Mutations in an antibody Fv against a Demequina AbiEi antitoxin

This site asks a binder to cover nonpolar helical surface while also accommodating an arginine, hydroxyl groups and the exposed backbone of a loop, all of which give up water when buried. The target is a transcriptional regulator from Demequina, the AbiEi antitoxin of a type IV toxin-antitoxin system, and the binder is an antibody Fv. Every structure and effect on binding described here is computed, a plausible estimate rather than a measurement.

Target sequence: MILVHPDTTGPLAYVRLVRDGTVAAVTREAARPTDVPDSPGLRALGAAPRVPAHTVLTGTAALWVHGWRDAPPSTWHAVGARGLYRPPGCLVELHSGATARSGARIGPVRIAPPPRACLDALRWEDPGHALASVLSGLVTGRIAPAELAHAFGEESPAGTGYSRLRSLLAAVTDASRR

Starting design: VH: QVQLQESGPGLVKPSETLSLTCTVSGFSVSFADLHWVRQAPGKGLEWLGVILLFGKTKYNTPFTSRLTISVDTSKNQFSLKLSSVTAADTAVYYCARSDDDYFDHWGQGTLVTVSS VL: EIVLTQSPDFQSVTPKEKVTITCRASQSVSNHLHWYQQKPDQSPKLLIKHASTLVSGIPSRFSGSGSGTDFTLTINSLEAEDAATYYCQQYYKKPATFGQGTKLEIK

Computed backbone of the complex, before any changes:
Amino acid sequence: MILVHPDTTGPLAYVRLVRDGTVAAVTREAARPTDVPDSPGLRALGAAPRVPAHTVLTGTAALWVHGWRDAPPSTWHAVGARGLYRPPGCLVELHSGATARSGARIGPVRIAPPPRACLDALRWEDPGHALASVLSGLVTGRIAPAELAHAFGEESPAGTGYSRLRSLLAAVTDASRR
Amino acid sequence: QVQLQESGPGLVKPSETLSLTCTVSGFSVSFADLHWVRQAPGKGLEWLGVILLFGKTKYNTPFTSRLTISVDTSKNQFSLKLSSVTAADTAVYYCARSDDDYFDHWGQGTLVTVSS
Amino acid sequence: EIVLTQSPDFQSVTPKEKVTITCRASQSVSNHLHWYQQKPDQSPKLLIKHASTLVSGIPSRFSGSGSGTDFTLTINSLEAEDAATYYCQQYYKKPATFGQGTKLEIK
């Protein structure tokens, strides 16, 4: 499956292809032909140039790959092993933590499972956007409160921002029951 | 103002169940990690367990078969039950709140004596 | 389980002297080591969190240092009200554990 890039078509032709509905954007820099269904595999292929090797894509970008939202977020987060090397010009925010040992390979990229991605979104992203994403997942049944509870139970209280994460998670779960 | 207060019987017979309640104010039990810690007379502090968000509990290994920690959100309380007590369970029992991995607020403590 | 060993067990000190209490962990806790003061018939009171961060409202004569396995609580000019038992604590890994305590008395 081949994604369409403005570097290949030229910028004017790319804009015309998107406007005419011949292709649909996957990321800022890649589009799919409109007759090719959107999928996690296609999204992971579009994400691959941005995600460093040996890291796991997480947060709302991972939720986007899982199909929780139509468009990728502007700021991406990835998790690697402690002491990971930050490549020059890296376009994602790099972290270390337990998420580095999780996730499944989808195409060329490792993607955090939804419960881990939710916790990482609450941990590192704008609280309003992260809360809205997690709340939507709870309300639509894409994630169960028990899955979030299990993932949070694996968190270390010595971890940075533990108490803040607990408060956000409590708030979103309370809101989902209304 | 954050406050925690233990309550319960000061005397419990051997083989019975020790039952204590901690009443909190200034915060919701639903939004905190809440612990029980005890101190035998003249001895050091011993962590018993914690109740987390969503009612998940973690217990210190020697107590896993005898200890139950639970929460009552309507009364803003959490409780300790320790079954099959012996004289070795005689101690001052504290409830405490943690922030991250340290205990920032403690109750006053209540002495529980296990005696026939 | 992470064992915390304090030294000394007991110390009798003259007011205005400098006091040093140590805590050794059986395995690394990074900077996740905390200090408490407990006066007779009172609950513990948090003094220092994360090895060296002084808690709001605690006198500046108290300080802490260390990382990994070796930690120190220092009282730079001891006052009579500092007579108490001092505990180090970790919850870097379950179970949470405390040192055996260091009792300070004032001469």

Binder residues carry H: for the heavy chain or L: for the light chain, and residues without a prefix belong to the target. Numbering is sequential along each chain and follows no antibody scheme. Each variant is made from and compared with the parent sequence, the best design up to that point.

The first variant is H:S98D + H:D101N, both in CDR-H3. In the parent sequence, H:S98 only grazes R166, and H:D101 rests against the loop residues P157 and A158. The predicted effect is strongly unfavorable for binding. No reliable pose emerges, and neither mutation is kept. Moving a negative charge along CDR-H3 may disturb its shape, but the loss cannot be assigned to either mutation alone.

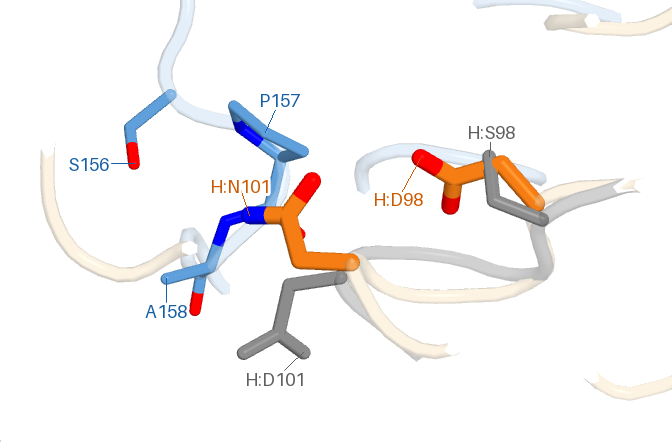
H:S98D + H:D101N laid onto the parent pose near S156, P157 and A158, with old side chains gray, new ones orange and target residues blue. In every panel, a dashed line is a polar contact in that particular model; the text counts only contacts that most of the models share.

In H:D33E + H:D101V, one aspartate is lengthened and another becomes nonpolar. H:D33, in CDR-H1, lies against Y162 and R166, with a hydrogen bond to the tyrosine and a salt bridge to the arginine. H:D101 meets P157 and A158. Predicted binding goes down sharply. The Fv cannot be placed with confidence, and the parent sequence stays. Either a displaced carboxylate or a branched, nonpolar residue in CDR-H3 could be responsible.

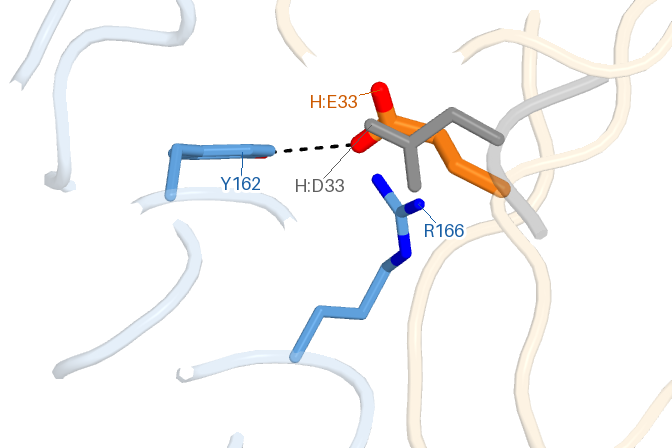
The H:D33E mutation of this pair, beside Y162 and R166.

H:D33F puts an aromatic ring in place of the carboxylate that pairs with Y162 and R166. The predicted outcome is a large loss of affinity, with no dependable complex, and the mutation is dropped. Phenylalanine can form neither the salt bridge nor the side-chain hydrogen bond, and any stacking against tyrosine or arginine apparently fails to compensate.

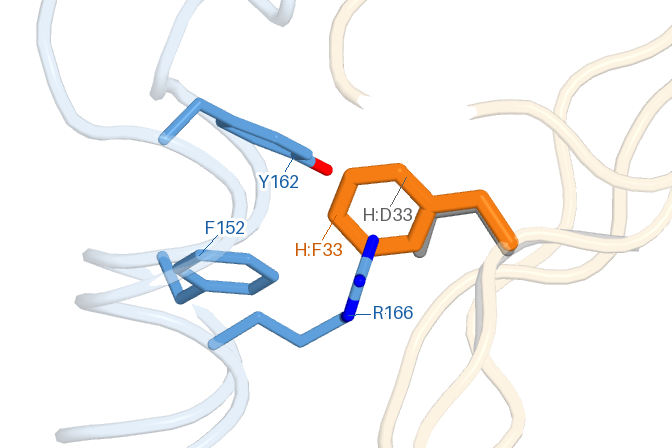
H:D33F overlaid on the parent pose, with F152, Y162 and R166.

H:D33E on its own keeps the negative charge facing Y162 and R166 and adds a methylene group. Its computed effect is very unfavorable for binding, leaving the pose uncertain, so aspartate stays. This mutation is enough to account for the loss in the earlier pair, which leaves the effect of H:D101V unknown. Charge alone seems insufficient here: the carboxylate probably has to sit at the distance and angle that aspartate provides.

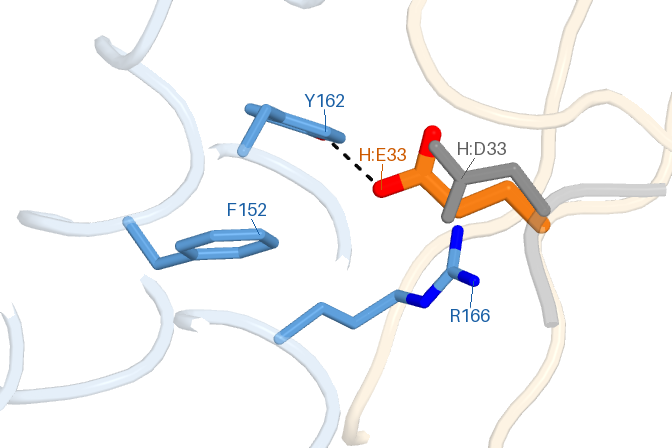
H:D33E with F152, Y162 and R166.

L:Y91G removes the CDR-L3 side chain that leans on P157. Binding is predicted to fall steeply. No convincing pose remains, and the tyrosine is retained. Glycine gives up both ring and hydroxyl and makes the backbone more flexible, so the cost may lie in the target contact, in the support of the binder's own loops, or in both.

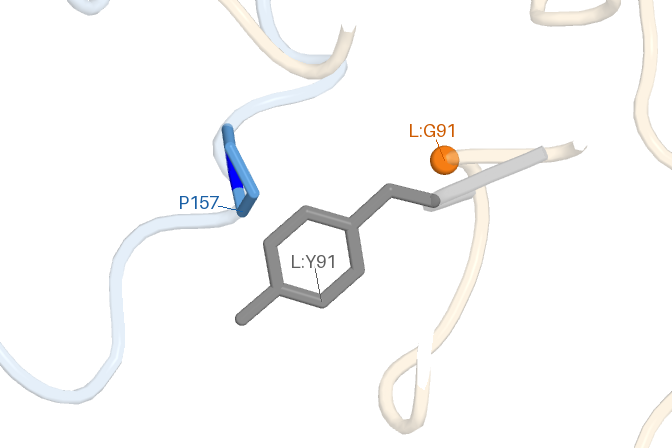
L:Y91G superimposed on the parent pose next to P157.

L:Y91F takes only the hydroxyl from the tyrosine that touches P157. The prediction is a large loss of affinity, again without a trustworthy pose, and the parent sequence is unchanged. Aromatic rings generally sit well against proline, but a ring is apparently not enough here. The contacts do not explain this, since the hydroxyl shows no hydrogen bond to the target. It may have a structural role within the Fv.

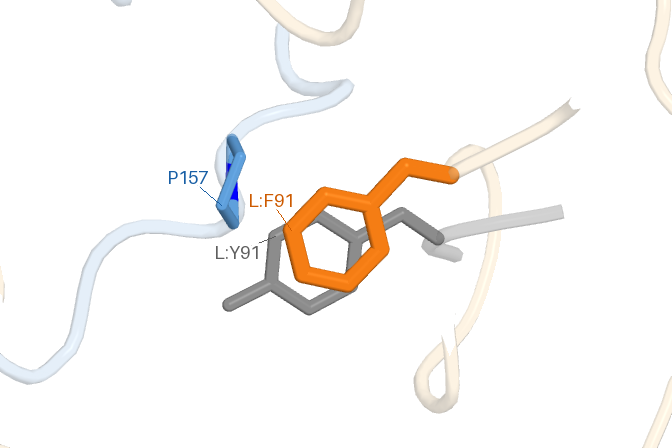
L:Y91F next to P157.

H:L52Y enlarges a CDR-H2 leucine that just brushes Y162. The modelled effect is strongly unfavorable for binding. The complex has no well-defined arrangement, and leucine stays. A light contact need not mean spare room, and the longer, rigid tyrosine may crowd the target or neighboring binder residues.

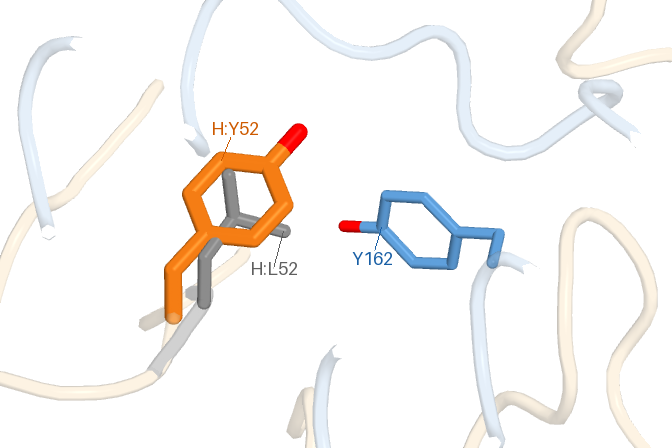
H:L52Y beside Y162.

H:F31N exchanges a CDR-H1 ring for a small polar amide. H:F31 lies against A170 and hydrogen bonds to R166 through its own backbone. Predicted binding goes up, and the variant becomes the parent sequence. H:N31 still meets A170, though the backbone hydrogen bond is absent, so the contacts offer no clear reason for the gain. Perhaps the ring is bulkier or more hydrophobic than this position needs.

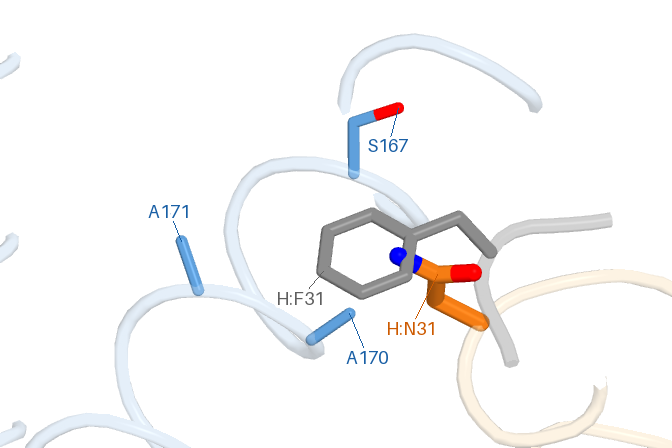
H:F31N with S167, A170 and A171.

H:L53Q + L:Y91I alters both chains. H:L53, in CDR-H2, nestles among F152, R166, L169 and A170, while L:Y91 touches P157. The expected outcome is a large loss of affinity. No credible pose results, and both mutations are discarded. Glutamine would bring a polar amide into a mostly nonpolar patch, which is probably costly. However, the other replacements of L:Y91 fare just as badly alone, so H:L53Q cannot be singled out.

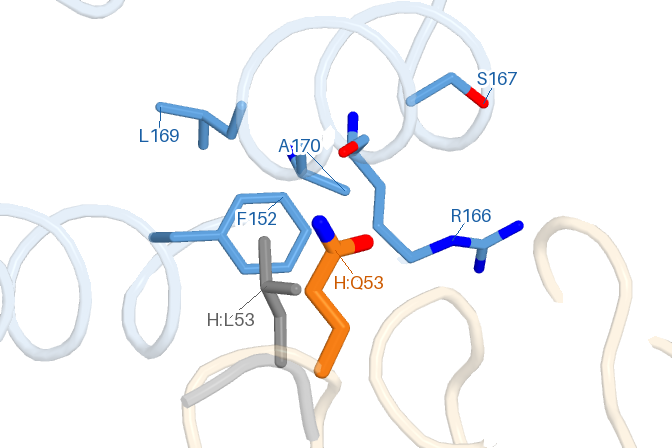
The H:L53Q mutation of this pair, laid onto the parent pose among F152, R166, L169 and A170.

H:F54Y + H:K56V changes nearby positions in CDR-H2. In the current parent sequence, H:F54 contacts L148, A149 and T173, and H:K56 scarcely reaches A149 and H150. The predicted effect is roughly neutral for binding, and the pair is not carried forward. H:Y54 keeps the ring's contacts and adds a hydrogen bond to T173, while H:V56 settles against A149. The new hydrogen bond may only repay the cost of displacing water, or the two mutations may offset each other.

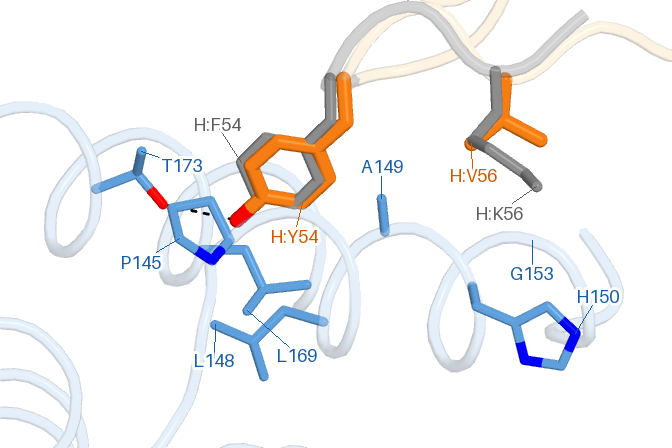
H:F54Y + H:K56V with target residues including L148, A149, H150 and T173.

H:F54N replaces the ring against L148, A149 and T173 with a short amide. Computed binding goes down a long way, with no secure placement of the Fv, and phenylalanine stays. The substitution that helps at H:31 thus does the opposite here. Since the variant containing H:Y54 holds its ground, the likely requirement is a large ring that covers this nonpolar helical surface.

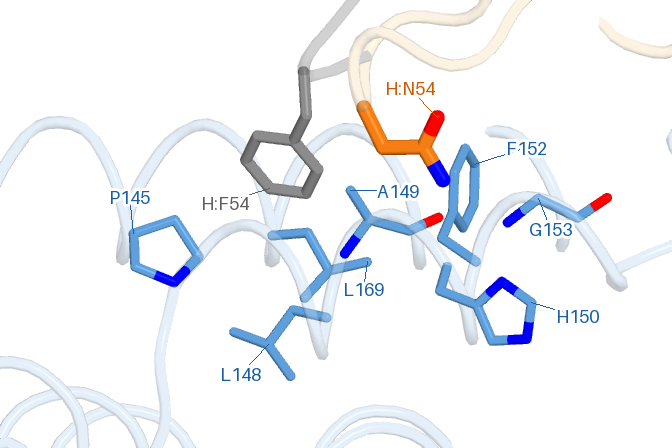
H:F54N overlaid on the parent pose near L148, A149, F152 and L169.

H:D33F is now made in the background containing H:N31, where the aspartate still hydrogen bonds to Y162 and forms a salt bridge with R166. The predicted outcome is once more a large loss of affinity, with the pose unresolved, and the mutation is rejected. The improvement nearby in CDR-H1 does not appear to relax the need for this carboxylate.

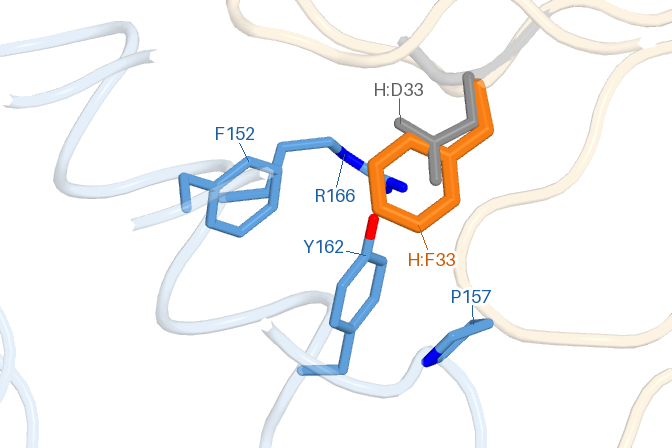
H:D33F laid onto the parent pose, with F152, P157, Y162 and R166.

H:K56Y substitutes an aromatic side chain for the lysine that skims A149 and H150. The modelled effect is favorable for binding, and the mutation joins H:F31N in the parent sequence. H:Y56 lies across A149, H150 and G153, and the surrounding contacts shift. H:N31 regains the backbone hydrogen bond to R166 but leaves A170, H:L52 takes over from H:L53 against F152, and H:F54 reaches L169. H:K58 loses its hydrogen bond to the G153 backbone. Alanine and glycine leave a shallow surface on a helix, which a broad ring probably covers better than a flexible lysine or a small valine.

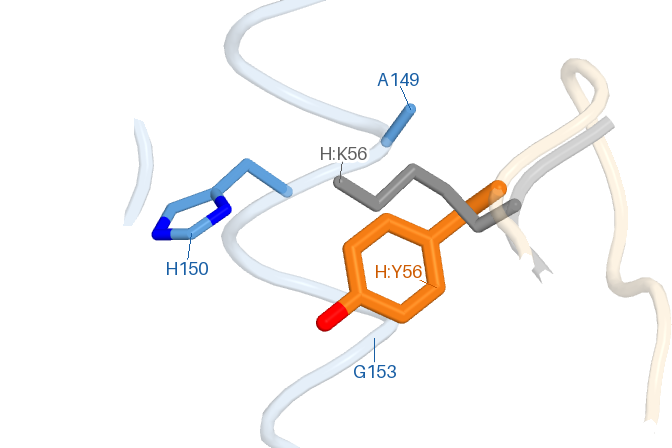
H:K56Y with A149, H150 and G153.

L:V29I + L:Y92V changes CDR-L1 and CDR-L3. L:V29 has no persistent contact with the target, while L:Y92 touches A158 and hydrogen bonds to S156 through its own backbone. Predicted binding goes up, and both mutations are kept. L:I29 likewise makes no lasting contact, and L:V92 preserves the tyrosine's interactions. Elsewhere, H:L53 returns to F152, and L:K94 loses a hydrogen bond to the E155 backbone. Valine seems large enough for A158, and isoleucine may adjust packing within the light chain, but the contacts do not clearly explain the gain and neither mutation can be credited alone.

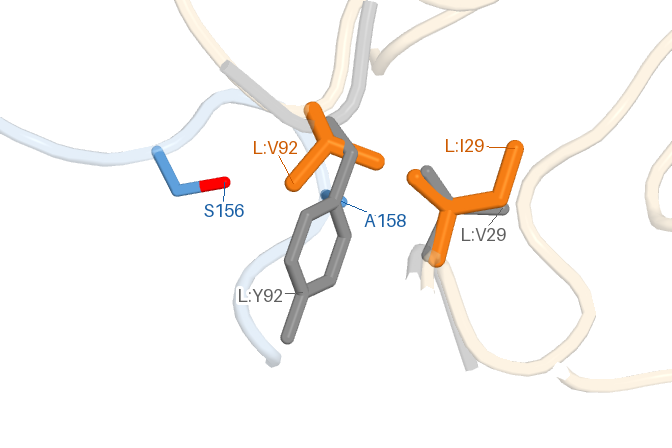
L:V29I + L:Y92V, shown with S156 and A158.

The best design overall carries H:F31N + H:K56Y + L:V29I + L:Y92V. It is predicted to bind far better than the starting design, and its interface is modelled with confidence.

Final design: VH: QVQLQESGPGLVKPSETLSLTCTVSGFSVSNADLHWVRQAPGKGLEWLGVILLFGYTKYNTPFTSRLTISVDTSKNQFSLKLSSVTAADTAVYYCARSDDDYFDHWGQGTLVTVSS VL: EIVLTQSPDFQSVTPKEKVTITCRASQSISNHLHWYQQKPDQSPKLLIKHASTLVSGIPSRFSGSGSGTDFTLTINSLEAEDAATYYCQQYVKKPATFGQGTKLEIK

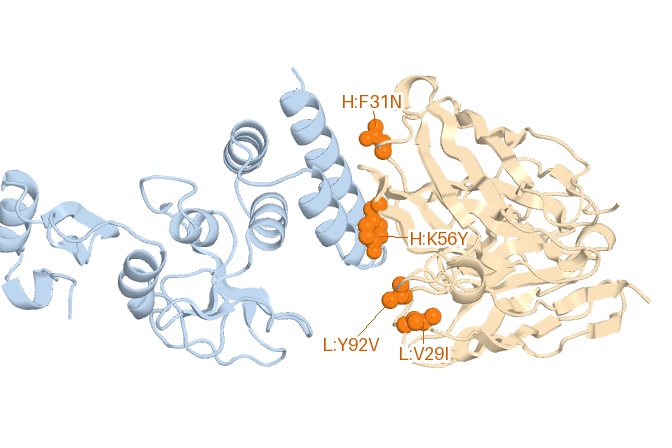
The whole final complex, with the target pale blue, the binder pale orange and the side chains that differ from the start as orange spheres.

The predictions favor a short carboxylate at H:33, facing Y162 and R166, and in the final design H:D99 also forms a salt bridge with that arginine. Over the nonpolar helical surface they favor a hydrophobic CDR-H2: leucines at H:52 and H:53 against F152, an aromatic ring at H:54 against A149, L169 and T173, and tyrosine at H:56 over A149, H150 and G153. Along the target loop they favor tyrosine specifically at L:91 against P157, with H:D101, L:H32 and L:V92 around A158. Smaller side chains suffice at H:31 and L:92, whose hydrogen bonds to the target come from the backbone. The predictions argue against lengthening H:D33 or making it aromatic, enlarging H:L52 to tyrosine, reducing H:F54 to a small polar residue, and removing even the hydroxyl of L:Y91. H:L53Q and the CDR-H3 mutations also call for caution, although they appear only in pairs and their individual effects remain unknown.